# Tuning a minibinder against an archaeal phosphatase domain

The target is a phosphotyrosine protein phosphatase I domain-containing protein from Candidatus Pacearchaeota.

Target sequence: MNILFVCRHNRFRSKVAEAFFNKINKSSKHHVKSAGIIKGVPVAPIVRKIGKENGIGISSETSGVTEKMIYWADVFVIVANDVPVEIFERYKKLGKKVIVWKVRDASQNDENSIRRIFLEIKNKIEGFQKDLGKY

Starting binder: QEEKYEEIEKEFFKLAPFLDPGSLEIISNLDPVNPDYKKFIEKLKKHNANKSKEVKEFIKKLEKKLKDLGLL

This is the structural model for those sequences.
């Protein structure tokens, strides 16, 4: 299964989701990418630092959504409360799935919220991978 | 700079559900550090040259927003 994690800018929420999935995924059947609806500036050092503390590597490079990613994906997972789901709804006609995790964003100056959001995304990923293991 | 990005994002989110994947890619991948808005709008116009009136009107509206913001 090809999974695209999407947030607003690919600087935080979708990066964290991708990295946690890669850390815990044991199946060669699942492949993940992440993107922002609007490509953001590089990932802030605090996000990368907290990633390292959580045992996940987060690259600084960001990406917007590409045409190749859209056709490649079997599932879009929107890891954001600020991305309209309507952008992806029409791809359900192509047999693709759309999942929304309404995860808030945080300022790079709000370390406590960043840490809480890391944990929130980790828990979502653990549940998601468990569901994928049933199939 | 962030205020200008928010204004552009508003227009994008209104119309993104109606844009083809190639147009989504052009908009989604505008360079956030050193944006070339002239090349961006030219690429978007070229990609959509044979598309519907609605798509062309969106691109005109986006171009006008960029001009109003002083980015073109």

Every structure and every change in binding described here is a prediction, not a measurement.

## Candidate 1

Problem: How does F12->M + A16->L + L24->I, spanning helices 1 and 2, affect the starting binder?

Solution: The combination is computed to be favorable and becomes the current lead. Binder I24 rests against the target's V65 and I70, which leucine only grazed, while L16 keeps alanine's contact with target I87. M12 retains target I38 but loses I37, and the binder's F13 parts from target I87. A closer hydrophobic fit may outweigh these losses, though no single mutation can be credited.

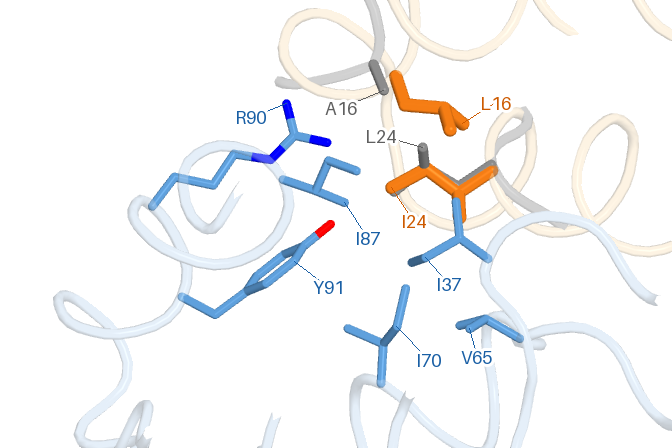
L24->I and A16->L, with old side chains gray and new ones orange, appear beside target residues in blue, including V65, I70 and I87. Dashes in these pictures mark polar contacts in a single prediction; the description keeps to bonds found in a majority of the models.

## Candidate 2

Problem: What follows from L19->Q + S28->G + N29->D, in the connecting loop and helix 2?

Solution: This set is predicted to destabilize the complex greatly and is discarded. Glycine keeps the main-chain hydrogen bond with target K39 but loses serine's bond to the I37 backbone and its packing against G64 and V65. D29 trades hydrogen bonds to the target's G64 and V65 backbone for a salt bridge with K39. The lost backbone bonds are a plausible cause, although Q19, still bonded to target R90, may contribute.

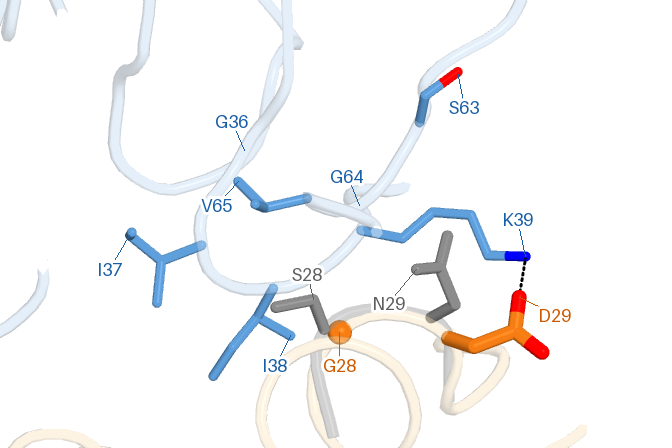
S28->G and N29->D are shown with target I37, K39, G64 and V65.

## Candidate 3

Problem: How does E9->Q + P17->I + I24->L, across both helices, compare with the current lead?

Solution: It is computed to be unfavorable, so the lead stands. Q9 lacks glutamate's hydrogen bond to target H9, and I17 lacks proline's contact with target I87. L24 still meets the target's V65 and I70. Either loss could matter, but the three mutations cannot be separated.

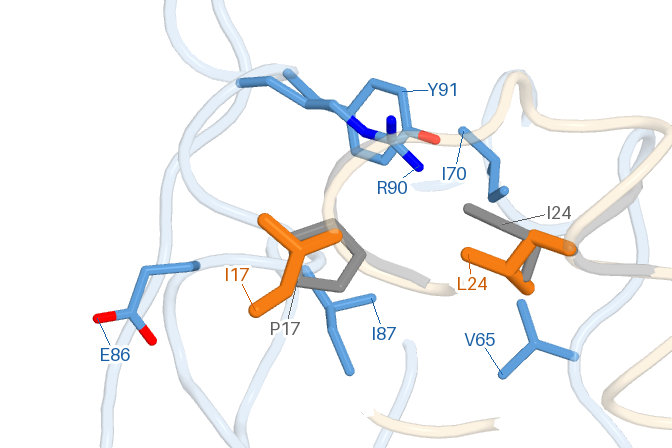
I24->L and P17->I are shown with target V65, I70, E86 and I87.

## Candidate 4

Problem: What does D20->H do in the loop just before helix 2?

Solution: It is predicted to destabilize the complex and is not kept. Both residues merely brush target R90, yet contacts vanish elsewhere: binder M12, P17 and P21 lose target I38, I87 and E67, respectively. Aspartate often caps the start of a helix, so D20 may help position the binding surface.

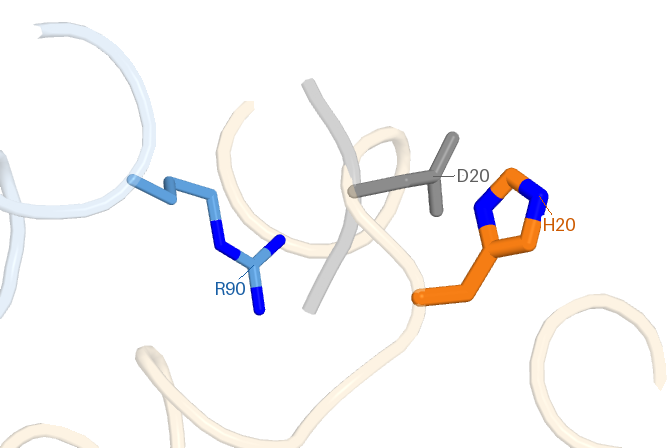
D20->H is shown beside target R90.

## Candidate 5

Problem: What is the effect of F13->I in helix 1?

Solution: This mutation is predicted to stabilize the complex and joins the current lead. Isoleucine preserves the contacts with target I37, I38 and P84 while dropping the one with R8. Since no contact is added, a compact branched side chain may simply fit this hydrophobic patch more comfortably than a ring.

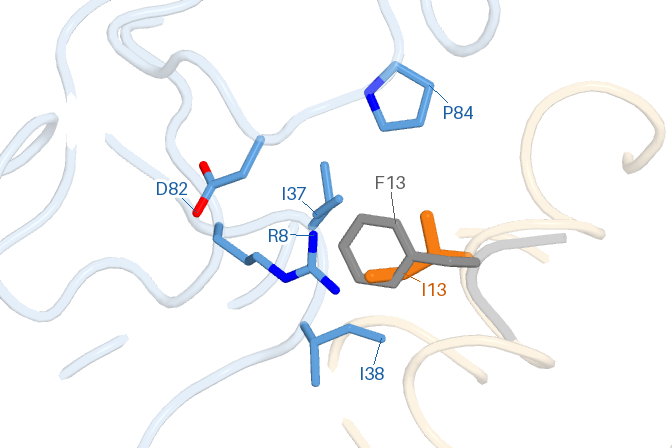
F13->I is shown with target R8, I37, I38 and P84.

## Candidate 6

Problem: How does P17->I + L19->F + I24->L, in and around the connecting loop, fare?

Solution: The trio is computed to be unfavorable and is set aside. All three positions keep their target partners, and the binder even adds an I13 contact with target R8 and an L16 backbone bond to target R90. The contacts do not explain the result.

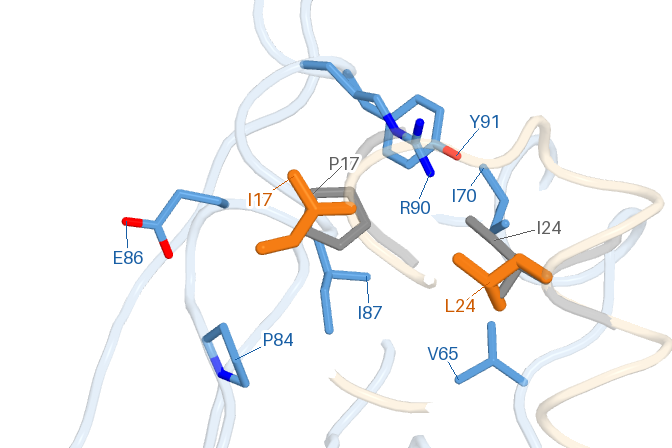
I24->L and P17->I appear with target V65, I70, E86, I87 and R90.

## Candidate 7

Problem: What happens with L19->Q + G22->H + S28->W, in the loop and helix 2?

Solution: The result is computed to be strongly unfavorable, leaving the current lead in place. W28 lies against target I37 and I38 but gives up serine's bond to the I37 backbone and its contacts with G64 and V65. Binder I13 also loses target I38, while positions 19 and 22 keep their contacts.

With glycine and tryptophan both appearing in large setbacks, position 28 seems to need a small hydrogen-bond donor. Both candidates also carry L19->Q, however, so that inference is uncertain.

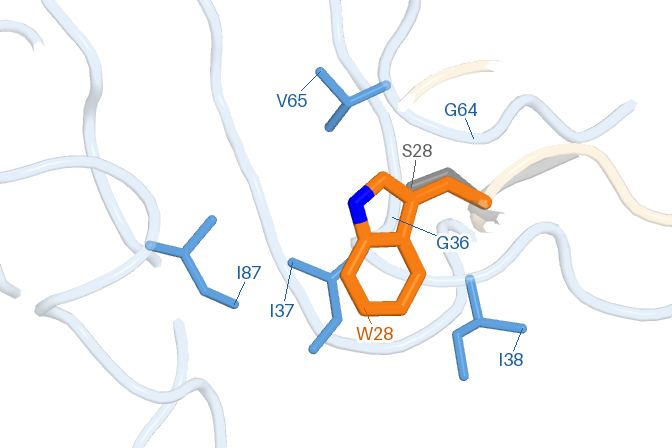
S28->W is shown with target I37, I38, G64 and V65.

## Candidate 8

Problem: What comes of F18->Q at the end of helix 1?

Solution: Predicted binding is essentially unchanged, and F18 stays. Either side chain only skims target R90, which suggests that the ring contributes little to the interface.

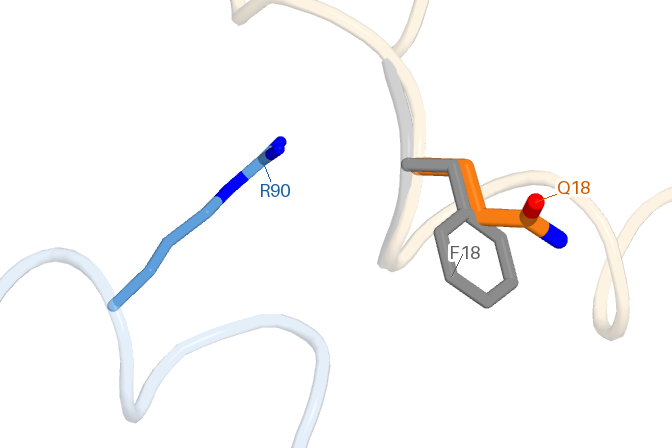
F18->Q is shown beside target R90.

## Candidate 9

Problem: How does the complex respond to I13->E + P17->W + P32->S, in helix 1 and the loop after helix 2?

Solution: These mutations are predicted to destabilize it and are dropped. E13 forms a salt bridge with target R8 but abandons I37 and I38. W17 reaches target P84 and keeps I87, losing E86 and the backbone bond to R90, which now bonds to binder L16 and F18. S32 adds hydrogen bonds to the target's G40 and V41 backbone but loses K39. The new polar contacts may fail to repay the lost hydrophobic packing and proline rigidity.

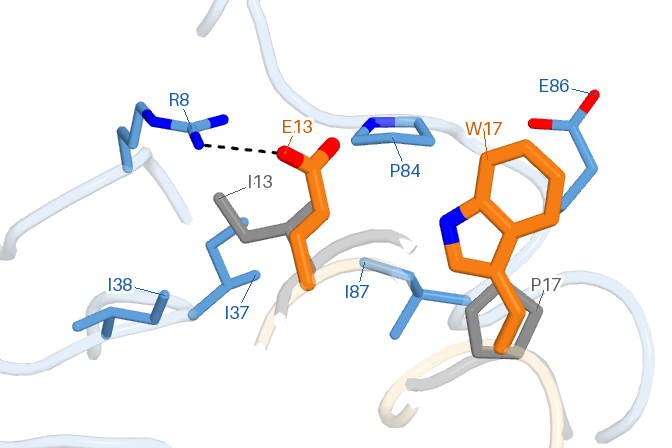
I13->E and P17->W are shown with target R8, I37, I38, P84 and I87.

## Candidate 10

Problem: What does P21->T do at the start of helix 2?

Solution: It is computed to be roughly neutral, so proline remains. Threonine touches the same target residues, E67, I70, Y71 and Y91, and hydrogen-bonds to both tyrosines. Binder I13 and L16 gain contacts, but I24 loses target V65 and I70. The gains and losses may cancel.

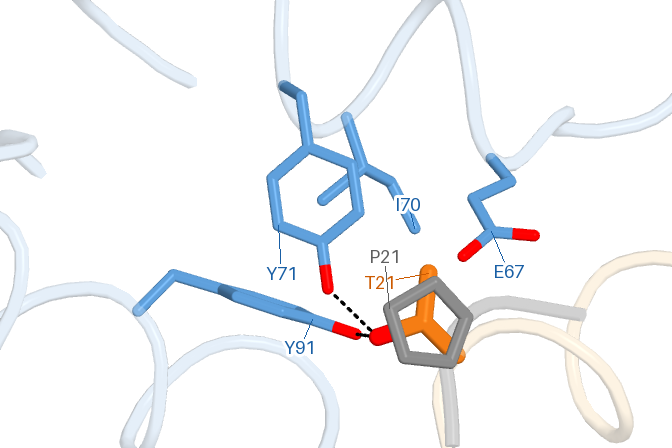
P21->T is shown with target E67, I70, Y71 and Y91.

## Candidate 11

Problem: What results from M12->F + I13->F + I24->L, which restores starting residues in both helices?

Solution: The reversal is predicted to destabilize the complex, and the current lead holds. Positions 12 and 24 keep their partners, and F13 adds target R8 and I87. Touching more of the target need not mean fitting it better. The outcome agrees with the preference for I13 in candidate 5, though the other mutations may share the cost.

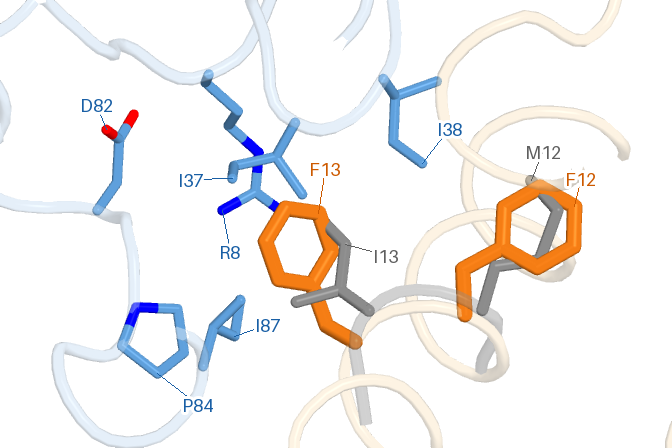
I13->F and M12->F are shown with target R8, I37, I38, P84 and I87.

## Candidate 12

Problem: How does E9->N in helix 1 affect the complex?

Solution: Its computed stability stays about the same, and E9 is retained. The shorter, neutral asparagine loses the salt bridge with target R8 and the hydrogen bond to H9, and scarcely reaches I38. Binder E6 takes up a salt bridge with R8, which may compensate.

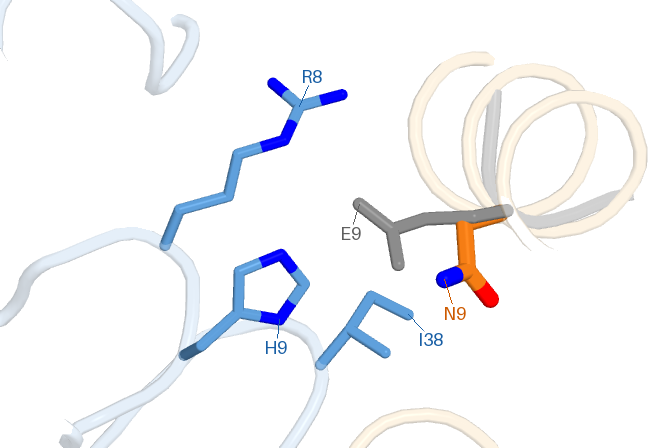
E9->N is shown with target R8, H9 and I38.

## Candidate 13

Problem: What is the outcome of E25->W in helix 2?

Solution: The swap is computed to be unfavorable and is not adopted. Glutamate leans on target T66 and hydrogen-bonds to the backbone of target E67, despite their like charges. Tryptophan loses both interactions and only grazes target V65. Those contacts apparently matter more than relieving the repulsion.

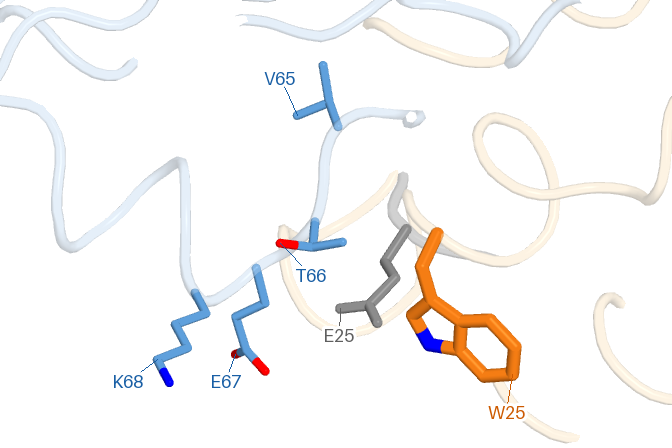
E25->W is shown with target V65, T66 and E67.

## Candidate 14

Problem: What does V33->I do in the loop after helix 2?

Solution: No clear change is predicted, so the current lead keeps valine. V33 lies just within reach of target V41, and isoleucine adds only a glancing approach to P42. The position seems too peripheral for an extra carbon to matter.

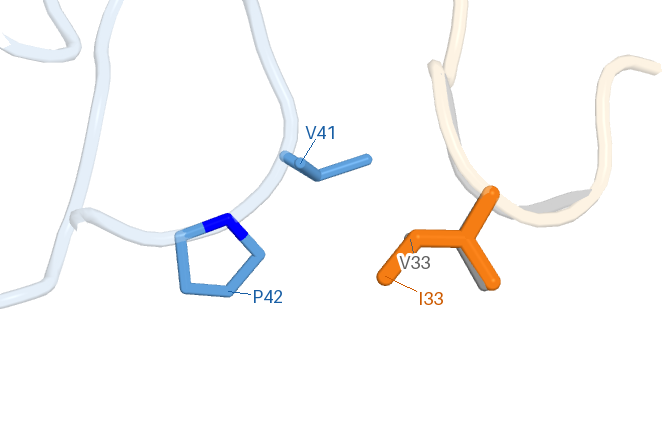
V33->I is shown with target V41 and P42.

## Candidate 15

Problem: How does P21->S + I27->W + P32->R, along helix 2 and the following loop, fare?

Solution: It is predicted to destabilize the complex and is discarded. S21 hydrogen-bonds to target E67 but loses Y91, while W27 bonds to the target's I37 backbone and settles against I38. R32 gives up proline's close fit along target K39, G40 and V41. Binder M12 and I13 both lose target I38, perhaps displaced by the bulky tryptophan, though no mutation is tested alone.

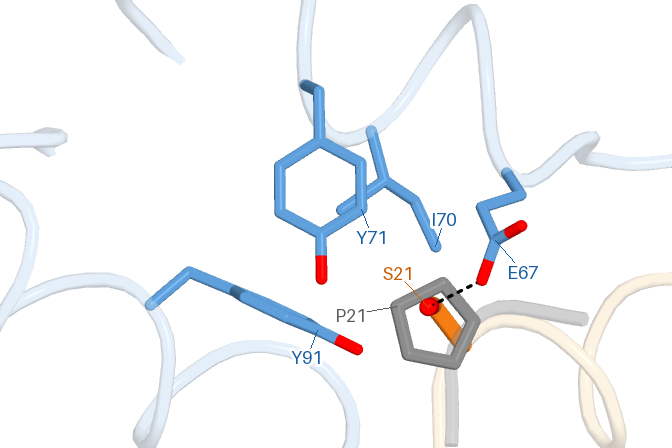
P21->S is shown with target E67, I70, Y71 and Y91.

## Candidate 16

Problem: What follows from D20->P in the connecting loop?

Solution: Proline is computed to be unfavorable, so D20 stays. Position 20 still hardly meets target R90, and binder L16 gains target I37, so the contacts offer no explanation. Histidine and proline are both poorer helix caps than aspartate, which fits a structural role for D20.

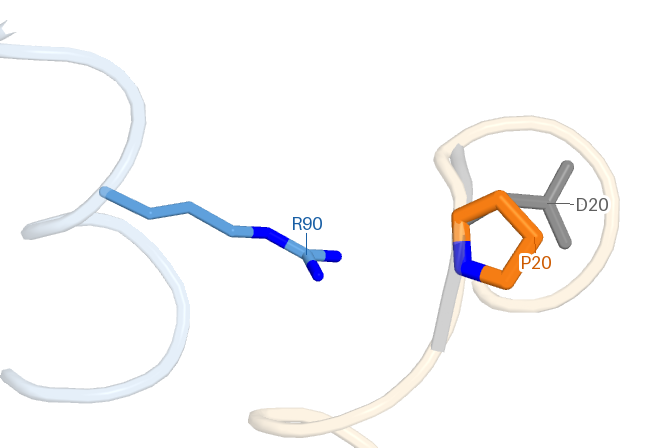
D20->P is shown beside target R90.

## The resulting design

The best design is candidate 5, carrying F12->M + F13->I + A16->L + L24->I. It is computed to be far more favorable than the starting binder, and its interface is predicted with confidence.

Final binder: QEEKYEEIEKEMIKLLPFLDPGSIEIISNLDPVNPDYKKFIEKLKKHNANKSKEVKEFIKKLEKKLKDLGLL

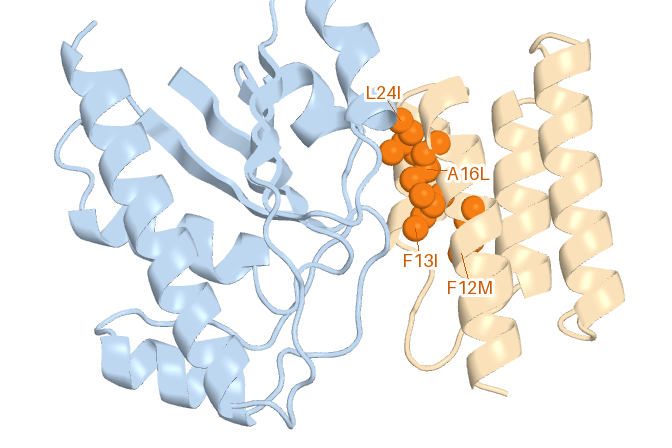
The whole final complex shows the target in pale blue and the binder in pale orange, with side chains that differ from the start as orange spheres.

## What this target wants from a binder

The predictions favor nonaromatic hydrophobic side chains on both helices. Binder M12, I13 and L16 cover the target's I37, I38, P84 and I87, while binder I24 meets target V65 and I70. Only the benefit of I13 is isolated, although every candidate restoring L24 fares worse.

They also favor polar side chains that bond to the target's backbone: binder E25 to E67, S28 to I37, and N29 to G64 and V65. Of these, only E25 is tested alone. Binder P17, P21 and P32 supply further packing, the backbones of P17 and L19 engage target R90, and D20 appears worth keeping despite its slight contact.

Binder positions 9, 18, 21 and 33 tolerate asparagine, glutamine, threonine and isoleucine, respectively, without predicted gain. The predictions discourage phenylalanine at 13, histidine or proline at 20, tryptophan at 25, and the combinations that replace P17 or P32. Above all, they disfavor the combinations that replace S28 alongside L19->Q.